# Mutational analysis of a minibinder against a CBS domain-containing protein

The target was a CBS domain-containing protein from Desulfobulbaceae.

Target sequence: MKARDIMVTISDYLAPDMPLREAVLQMRNSKRHHGLAVKGMLVRDKQDNVVGILSIKDIMRAVIPPYLSVDLSVFSWDNMLEDMTRRAREKTVADVMTKEVVSVADDDPLMVCVDIMIRKGLQRLPVKDEDGEIIGMVYIRDVYNLIADILVKEEN

Starting minibinder sequence: SDDEEYFQYELEEFLDDVDAVDDVDEAKALYDKYQKKLNKALKKYAKKLEEGASKKEQERALKNAAKYNVFFQVAMLIFIEALKGQ

Predicted structure:
């Protein structure tokens, strides 16, 4: 079994100059599993080069400052997240995205994909075709589901 | 500082938890985990106040509770979104 056998085809991309707010809306409108929003989306420039990936982790790092500093006299418990989100609204996808995109070839064995994903802590792994174009994404949940299905069938 | 390094470690753990959520049951587990962490942090802060701990120790405990309050609010929004997708 190879990466191309389990990958999901990519049909949607973000632009690097897109405001972060618009990127979040696009990701929420793109659903993968039982109504859950897409949590990572590739970023493609006007020349169709993949220049990064934006994940929910990247978005949250942009919203949550590197170190919380709170003045005890003006602490607003109920509004903390909303206030932090407003401060991030003018950032672009390029400002917050992960620029180094780790990928596998579409003919790489599934176990190569699993090894990379485990070693690098990846929930999703881009797949390249023979021309170097990113055409799909392997999701670790789909890999686990495949393995679990095989194990259940073979026990009997 | 050590406090900043510890915050970054806790932040990355939280972000990994968020990234791993794939269904409504996992979204609920995230919500429950960070509700518990917030409640524990609030109890610790209340204890520091009761003990008459130093102002610095009180502020550190409050900042820790504020951290888990932000994480819990994110977890709550993720859970609400997961419920809407059913």
């Amino acid at each position: 079994m190879k990466a191309r056998d389990i990958m999901v085809t990519i049909s949607d991309y973000l632009a690097p100059d897109m405001p972060l707010r618009e990127a979040v809306l696009q990701m929420r409108n793109s659903k993968r599993h039982h109504g859950l929003a897409v949590k990572g989306m590739l970023v493609r420039d006007k020349q169709d080069n993949v220049v990064g990936i934006l994940s929910i982790k990247d978005i949250m790092r942009a919203v949550i400052p590197p170190y919380l500093s709170v003045d005890l006299s003006v602490f607003s418990w109920d509004n903390m997240l909303e206030d932090m989100t407003r401060r991030a609204r003018e950032k672009t996808v390029a400002d917050v995205m992960t620029k180094e995109v780790v990928s596998v070839a579409d003919d790489d064995p599934l176990m190569v994909c699993v090894d990379i994903m485990i070693r690098k802590g990846l929930q999703r792994l881009p797949v390249k075709d023979e021309d170097g174009e990113i055409i799909g994404m392997v999701y670790i949940r789909d890999v686990y589901n495949l393995i679990a299905d095989i194990l259940v069938k073979e026990e009997n | 500082s050590d406090d900043e390094e510890y915050f970054q470690y806790e932040l990355e753990e939280f972000l990994d938890d968020v990234d791993a959520v794939d269904d409504v049951d996992e979204a609920k587990a995230l919500y429950d985990k960070y509700q518990k962490k917030l409640n524990k942090a609030l109890k610790k802060y209340a204890k520091k106040l009761e003990e008459g701990a130093s102002k610095k120790e009180q502020e550190r405990a409050l900042k820790n509770a504020a951290k888990y309050n932000v994480f819990f609010q994110v977890a709550m929004l993720i859970f609400i979104e997961a419920l809407k997708g059913q």

All structures and effects on binding described here were computed, and none has been tested experimentally.

## 1. Q8→R and D19→N

Together, Q8→R and D19→N in the binder's first helix were predicted to be harmful. Q8 had hydrogen-bonded to the backbone of target P66, which arginine only grazed. Asparagine kept the backbone hydrogen bond to target K39, but lost contact with I56 and Q123 and reduced the salt bridge with R124 to a hydrogen bond. Either change may have contributed, and the starting design remained the incumbent.

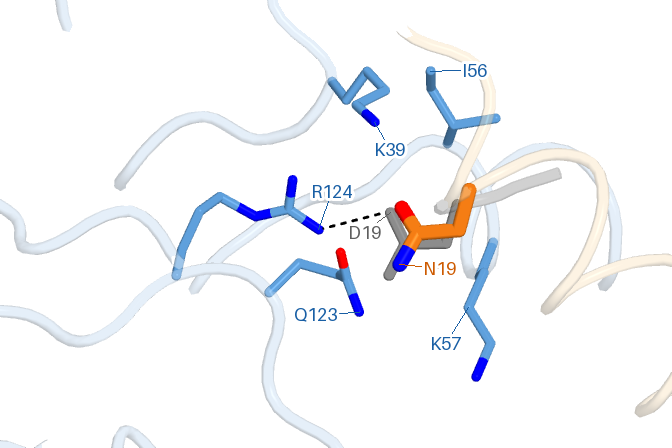
D19→N near target K39, I56, K57, Q123 and R124, with the old side chain gray, the new one orange and target residues blue. Each close-up shows one of several predicted models, with close polar atoms joined by dashes; some don't hold up in repeat predictions, and the text doesn't count them.

## 2. E4→K and N69→I

The variant carrying E4→K and N69→I was also predicted to be harmful. In helix 1, lysine lost the contact E4 had made with target Y67. In helix 3, isoleucine lay against target F75, but its nonpolar side chain could not reproduce the hydrogen bonding of N69 to target W77. Neither mutation was retained.

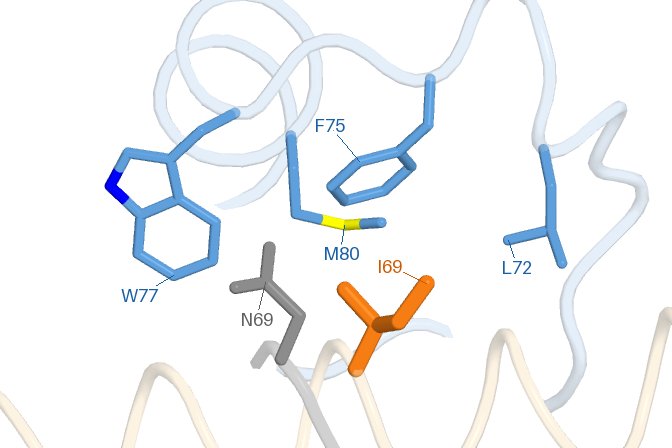
N69→I beside target L72, F75, W77 and M80.

## 3. F71→Y

F71→Y, in helix 3, was predicted to be harmless. Phenylalanine had rested against target I64, whereas tyrosine scarcely reached it, and binder F7 lost contact with target L68. The added hydroxyl brought no apparent benefit, so the incumbent kept F71.

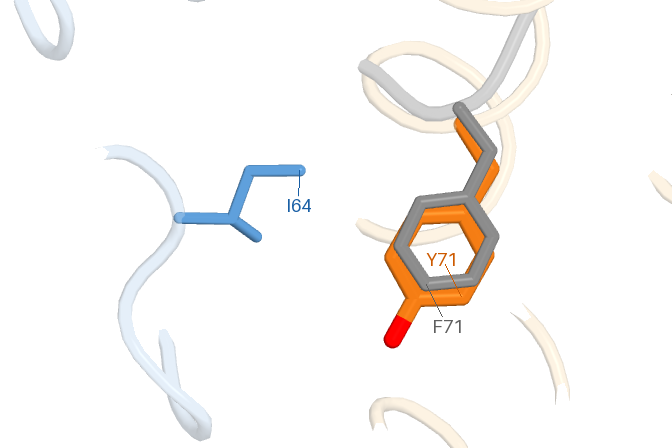
F71→Y next to target I64.

## 4. L15→M

L15→M, in helix 1, was predicted to be helpful. Like leucine, methionine lay against target K57, M60 and R61. Around it, binder F14 and V18 gained contacts with target M60, and binder E12 formed a salt bridge with target K57, although two contacts elsewhere disappeared. The flexible side chain may have let the helix settle more closely. This variant became the incumbent.

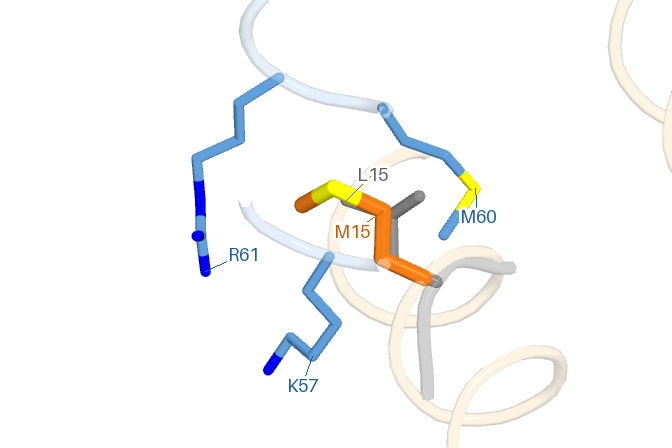
L15→M against target K57, M60 and R61.

## 5. Q8→W

On its own, Q8→W was predicted to be harmful. Tryptophan gave up the hydrogen bond to the backbone of target P66 and found no lasting partner, while binder A65 lost contact with target W77. The large ring apparently offered nothing in exchange, and Q8 was kept.

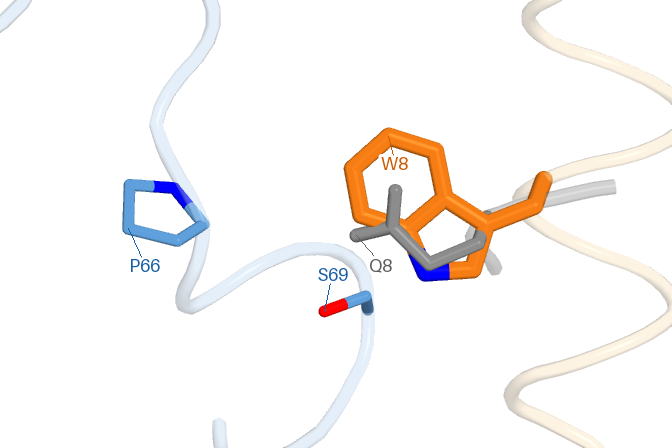
Q8→W near target P66 and S69.

## 6. D16→E and D19→S

Combining D16→E with D19→S was predicted to be very harmful, and no reliable bound arrangement emerged. These helix 1 aspartates had formed salt bridges with target K57 and R124, respectively. Glutamate extends the charge outward and serine removes it, so either could have disturbed the pairing. Both were discarded.

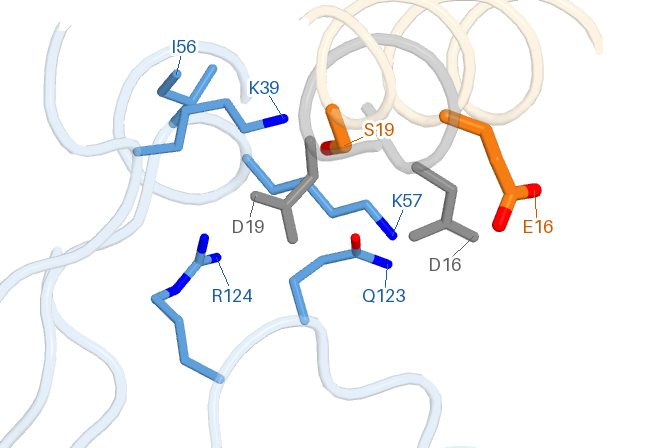
D16→E and D19→S with target K39, I56, K57, Q123 and R124.

## 7. L42→K and N69→D

L42→K with N69→D was predicted to be harmless. Lysine, in helix 2, lost leucine's contact with target W77. Aspartate lost the hydrogen bond to that residue's backbone and only brushed target F75 and W77. Binder A65 and A66 also lost contact with W77, while binder Q73 gained it. These particular contacts thus seemed dispensable, but the incumbent stood.

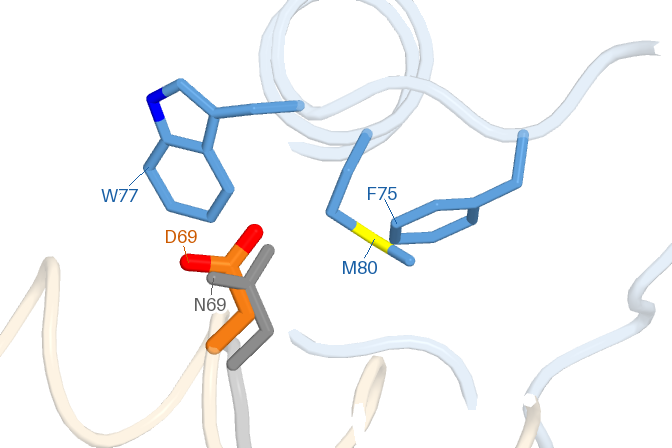
N69→D near target F75, W77 and M80.

## 8. Q8→L and L11→I

The helix 1 pair Q8→L and L11→I was predicted to be very harmful, leaving no dependable model of the complex. Leucine cannot supply the side-chain hydrogen bond that glutamine offers target P66, and isoleucine, branched nearer the backbone, may fit target I64 less well than L11 did. Their effects could not be separated, and neither was kept.

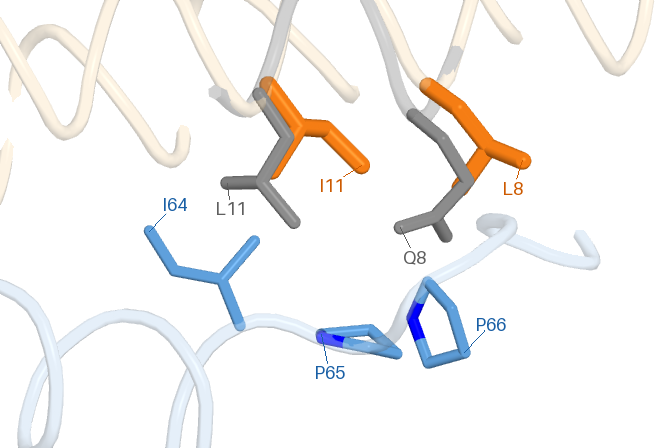
Q8→L and L11→I beside target I64, P65 and P66.

## 9. V70→I

The helix 3 mutation V70→I was predicted to be harmless. Isoleucine preserved valine's contacts with target I64, M80 and M84 and also reached L68. This hydrophobic patch apparently accommodated an extra methyl group without rewarding it, and the incumbent was unchanged.

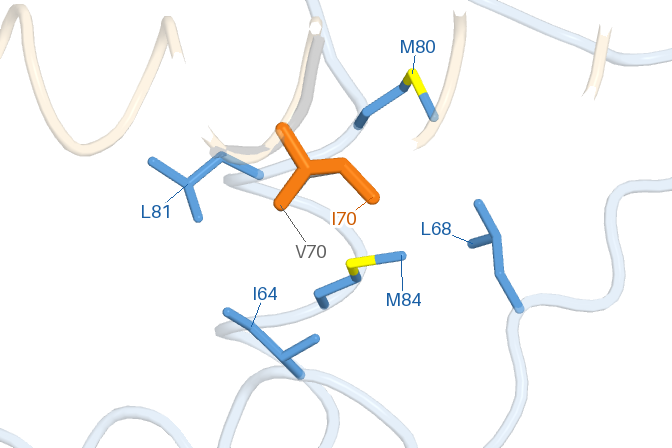
V70→I among target I64, L68, M80, L81 and M84.

## 10. M15→V and G85→A

M15→V together with G85→A was predicted to be helpful. The smaller valine still touched target K57 and R61, but not M60. The binder shifted: its E4 reached target L68, its F14 moved from target M60 to I64, and its D19 regained the backbone hydrogen bond to target K39. The Q8 hydrogen bond and the E12 salt bridge to target K57 were lost.

Alanine made no persistent target contact, though it may have stabilized the end of helix 3. Neither mutation could be credited alone, and both entered the incumbent.

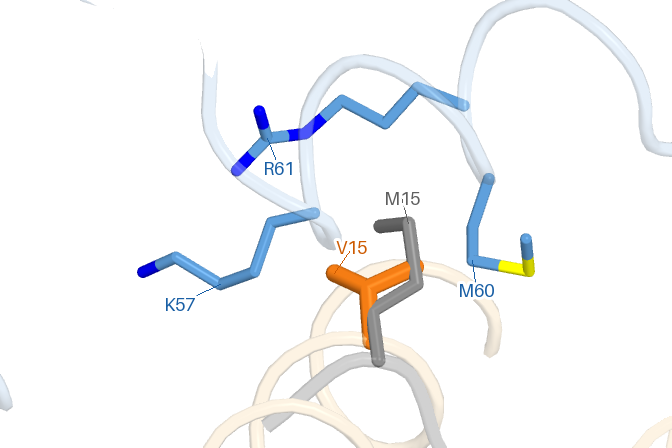
M15→V against target K57, M60 and R61.

## 11. F71→R and Q73→M

Introducing F71→R and Q73→M into helix 3 was predicted to be very harmful, with no trustworthy placement of the binder. F71 had by then only skimmed target I64, while Q73 lay against target W77 and M80. A charge beside hydrophobic I64 may have been costly, although methionine could share the responsibility. The incumbent was retained.

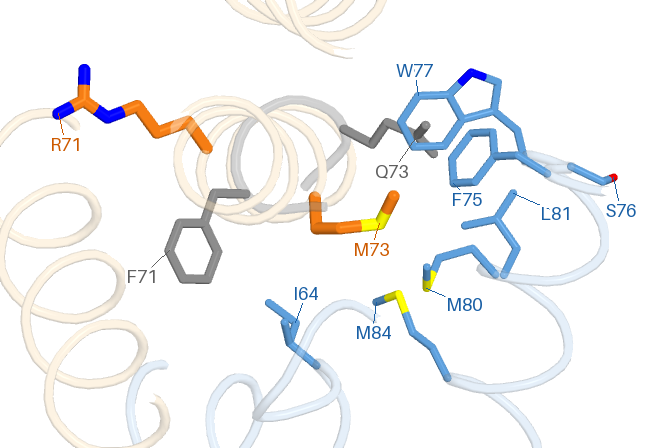
F71→R and Q73→M with target I64, F75, S76, W77, M80, L81 and M84.

## 12. E59→K, L62→M and K67→F

The helix 3 mutations E59→K, L62→M and K67→F were jointly predicted to be helpful. Position 59 had no stable target contact before or after, and M62 kept target L72 but lost F75. Phenylalanine engaged target Y67 and V70, where lysine had found no regular partner. This new hydrophobic contact was the most plausible explanation, though it was not tested alone. All three passed into the incumbent.

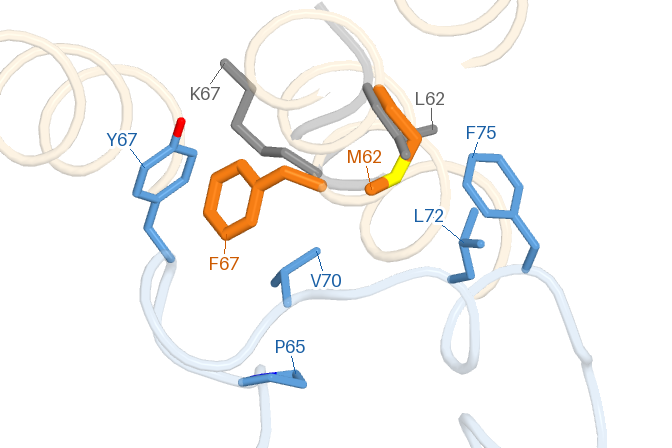
L62→M and K67→F near target P65, Y67, V70, L72 and F75.

## 13. Q8→K, M62→L and K63→V

A variant with Q8→K, M62→L and K63→V was predicted to be harmful. K8 only grazed target P66, which Q8 no longer held, and L62 kept the contact with target L72. Valine exchanged the contacts of K63 with target Y67 and V70 for L68 and L72. The binder shifted, and despite gains elsewhere, its F67 lost target V70 and its N69 lost a hydrogen bond to the backbone of target V74. Those losses may explain the result, and the incumbent stayed.

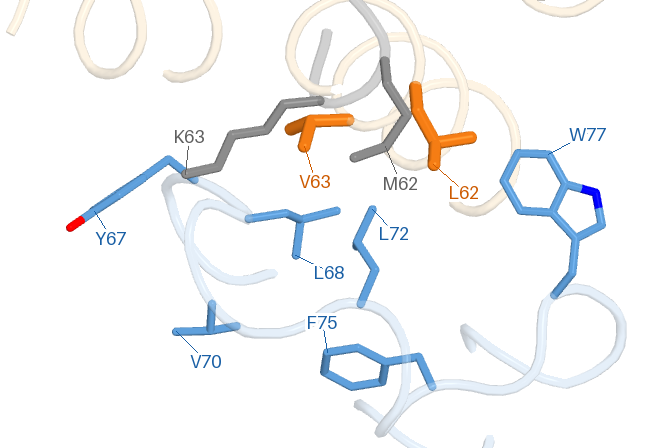
M62→L and K63→V among target Y67, L68, V70, L72, F75 and W77.

## 14. V15→L, A66→I and Q73→K

Taken together, V15→L, A66→I and Q73→K were predicted to be harmless. Leucine recovered target M60, and isoleucine reached target W77 as well as F75, but lysine lost the contacts of Q73 with target W77 and M80. Binder F67 gained target I64 as binder L11 and F14 lost it. Gains and losses seemingly balanced, and the mutations were not adopted.

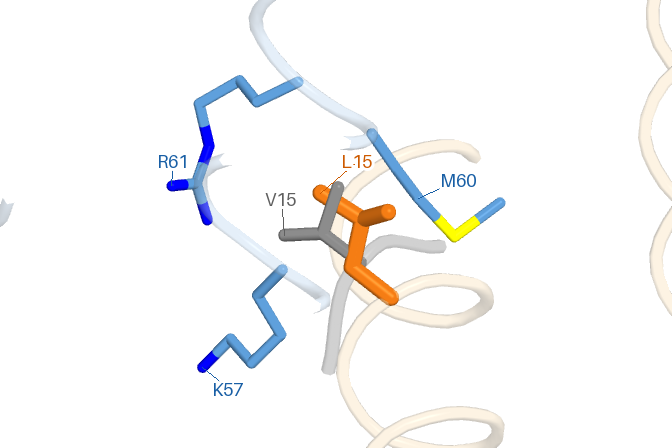
V15→L against target K57, M60 and R61.

## 15. D19→N, F67→E and V74→I

The combination of D19→N, F67→E and V74→I was predicted to be very harmful and yielded no credible complex. It removed the charge paired with target R124, replaced the ring against target Y67 and V70 with a carboxylate, and added bulk beside target M84. Any of these could have contributed, and none was kept.

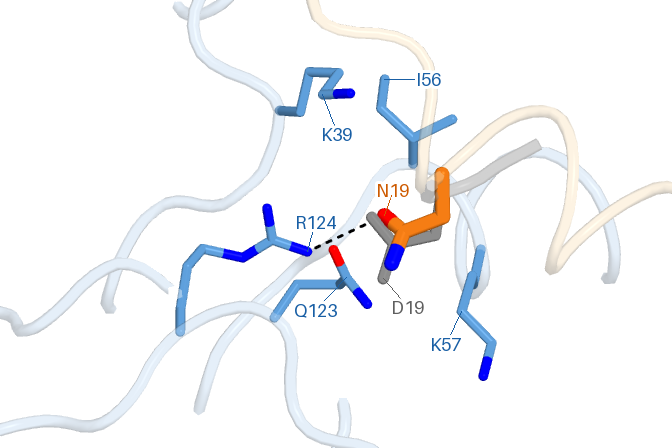
D19→N near target K39, I56, K57, Q123 and R124.

## The final design and the target's preferences

The best design was variant 12, which differed from the start by L15→V, E59→K, L62→M, K67→F and G85→A. It was predicted to bind far better, with a confidently modeled interface.

Final sequence: SDDEEYFQYELEEFVDDVDAVDDVDEAKALYDKYQKKLNKALKKYAKKLEEGASKKEQKRAMKNAAFYNVFFQVAMLIFIEALKAQ

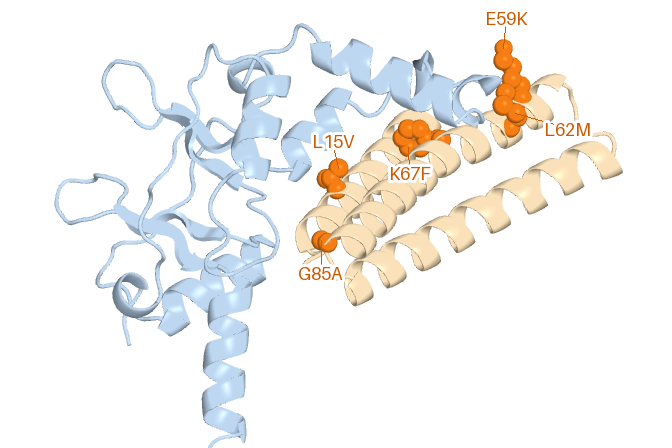
The final complex, with the target pale blue, the binder pale orange and side chains differing from the start as orange spheres.

The predictions favored acidic binder residues facing the target's basic patch: E12 with R61, D16 with K57, D19 with R124 and D22 with R141. Every variant replacing D19 fared worse, although each carried other mutations. They also favored nonpolar side chains at binder positions 11, 14, 70 and 71 around target I64, and at position 15, where methionine and valine each featured in an improvement. An aromatic residue at binder position 67, against target Y67 and V70, accompanied another gain.

The models argued for keeping glutamine at position 8, since every variant replacing it fared worse, even after its hydrogen bond had gone. They disfavored variants that neutralized D19 or placed arginine at 71 or glutamate at 67. Added hydrophobic bulk alone, as at position 70, brought no predicted advantage.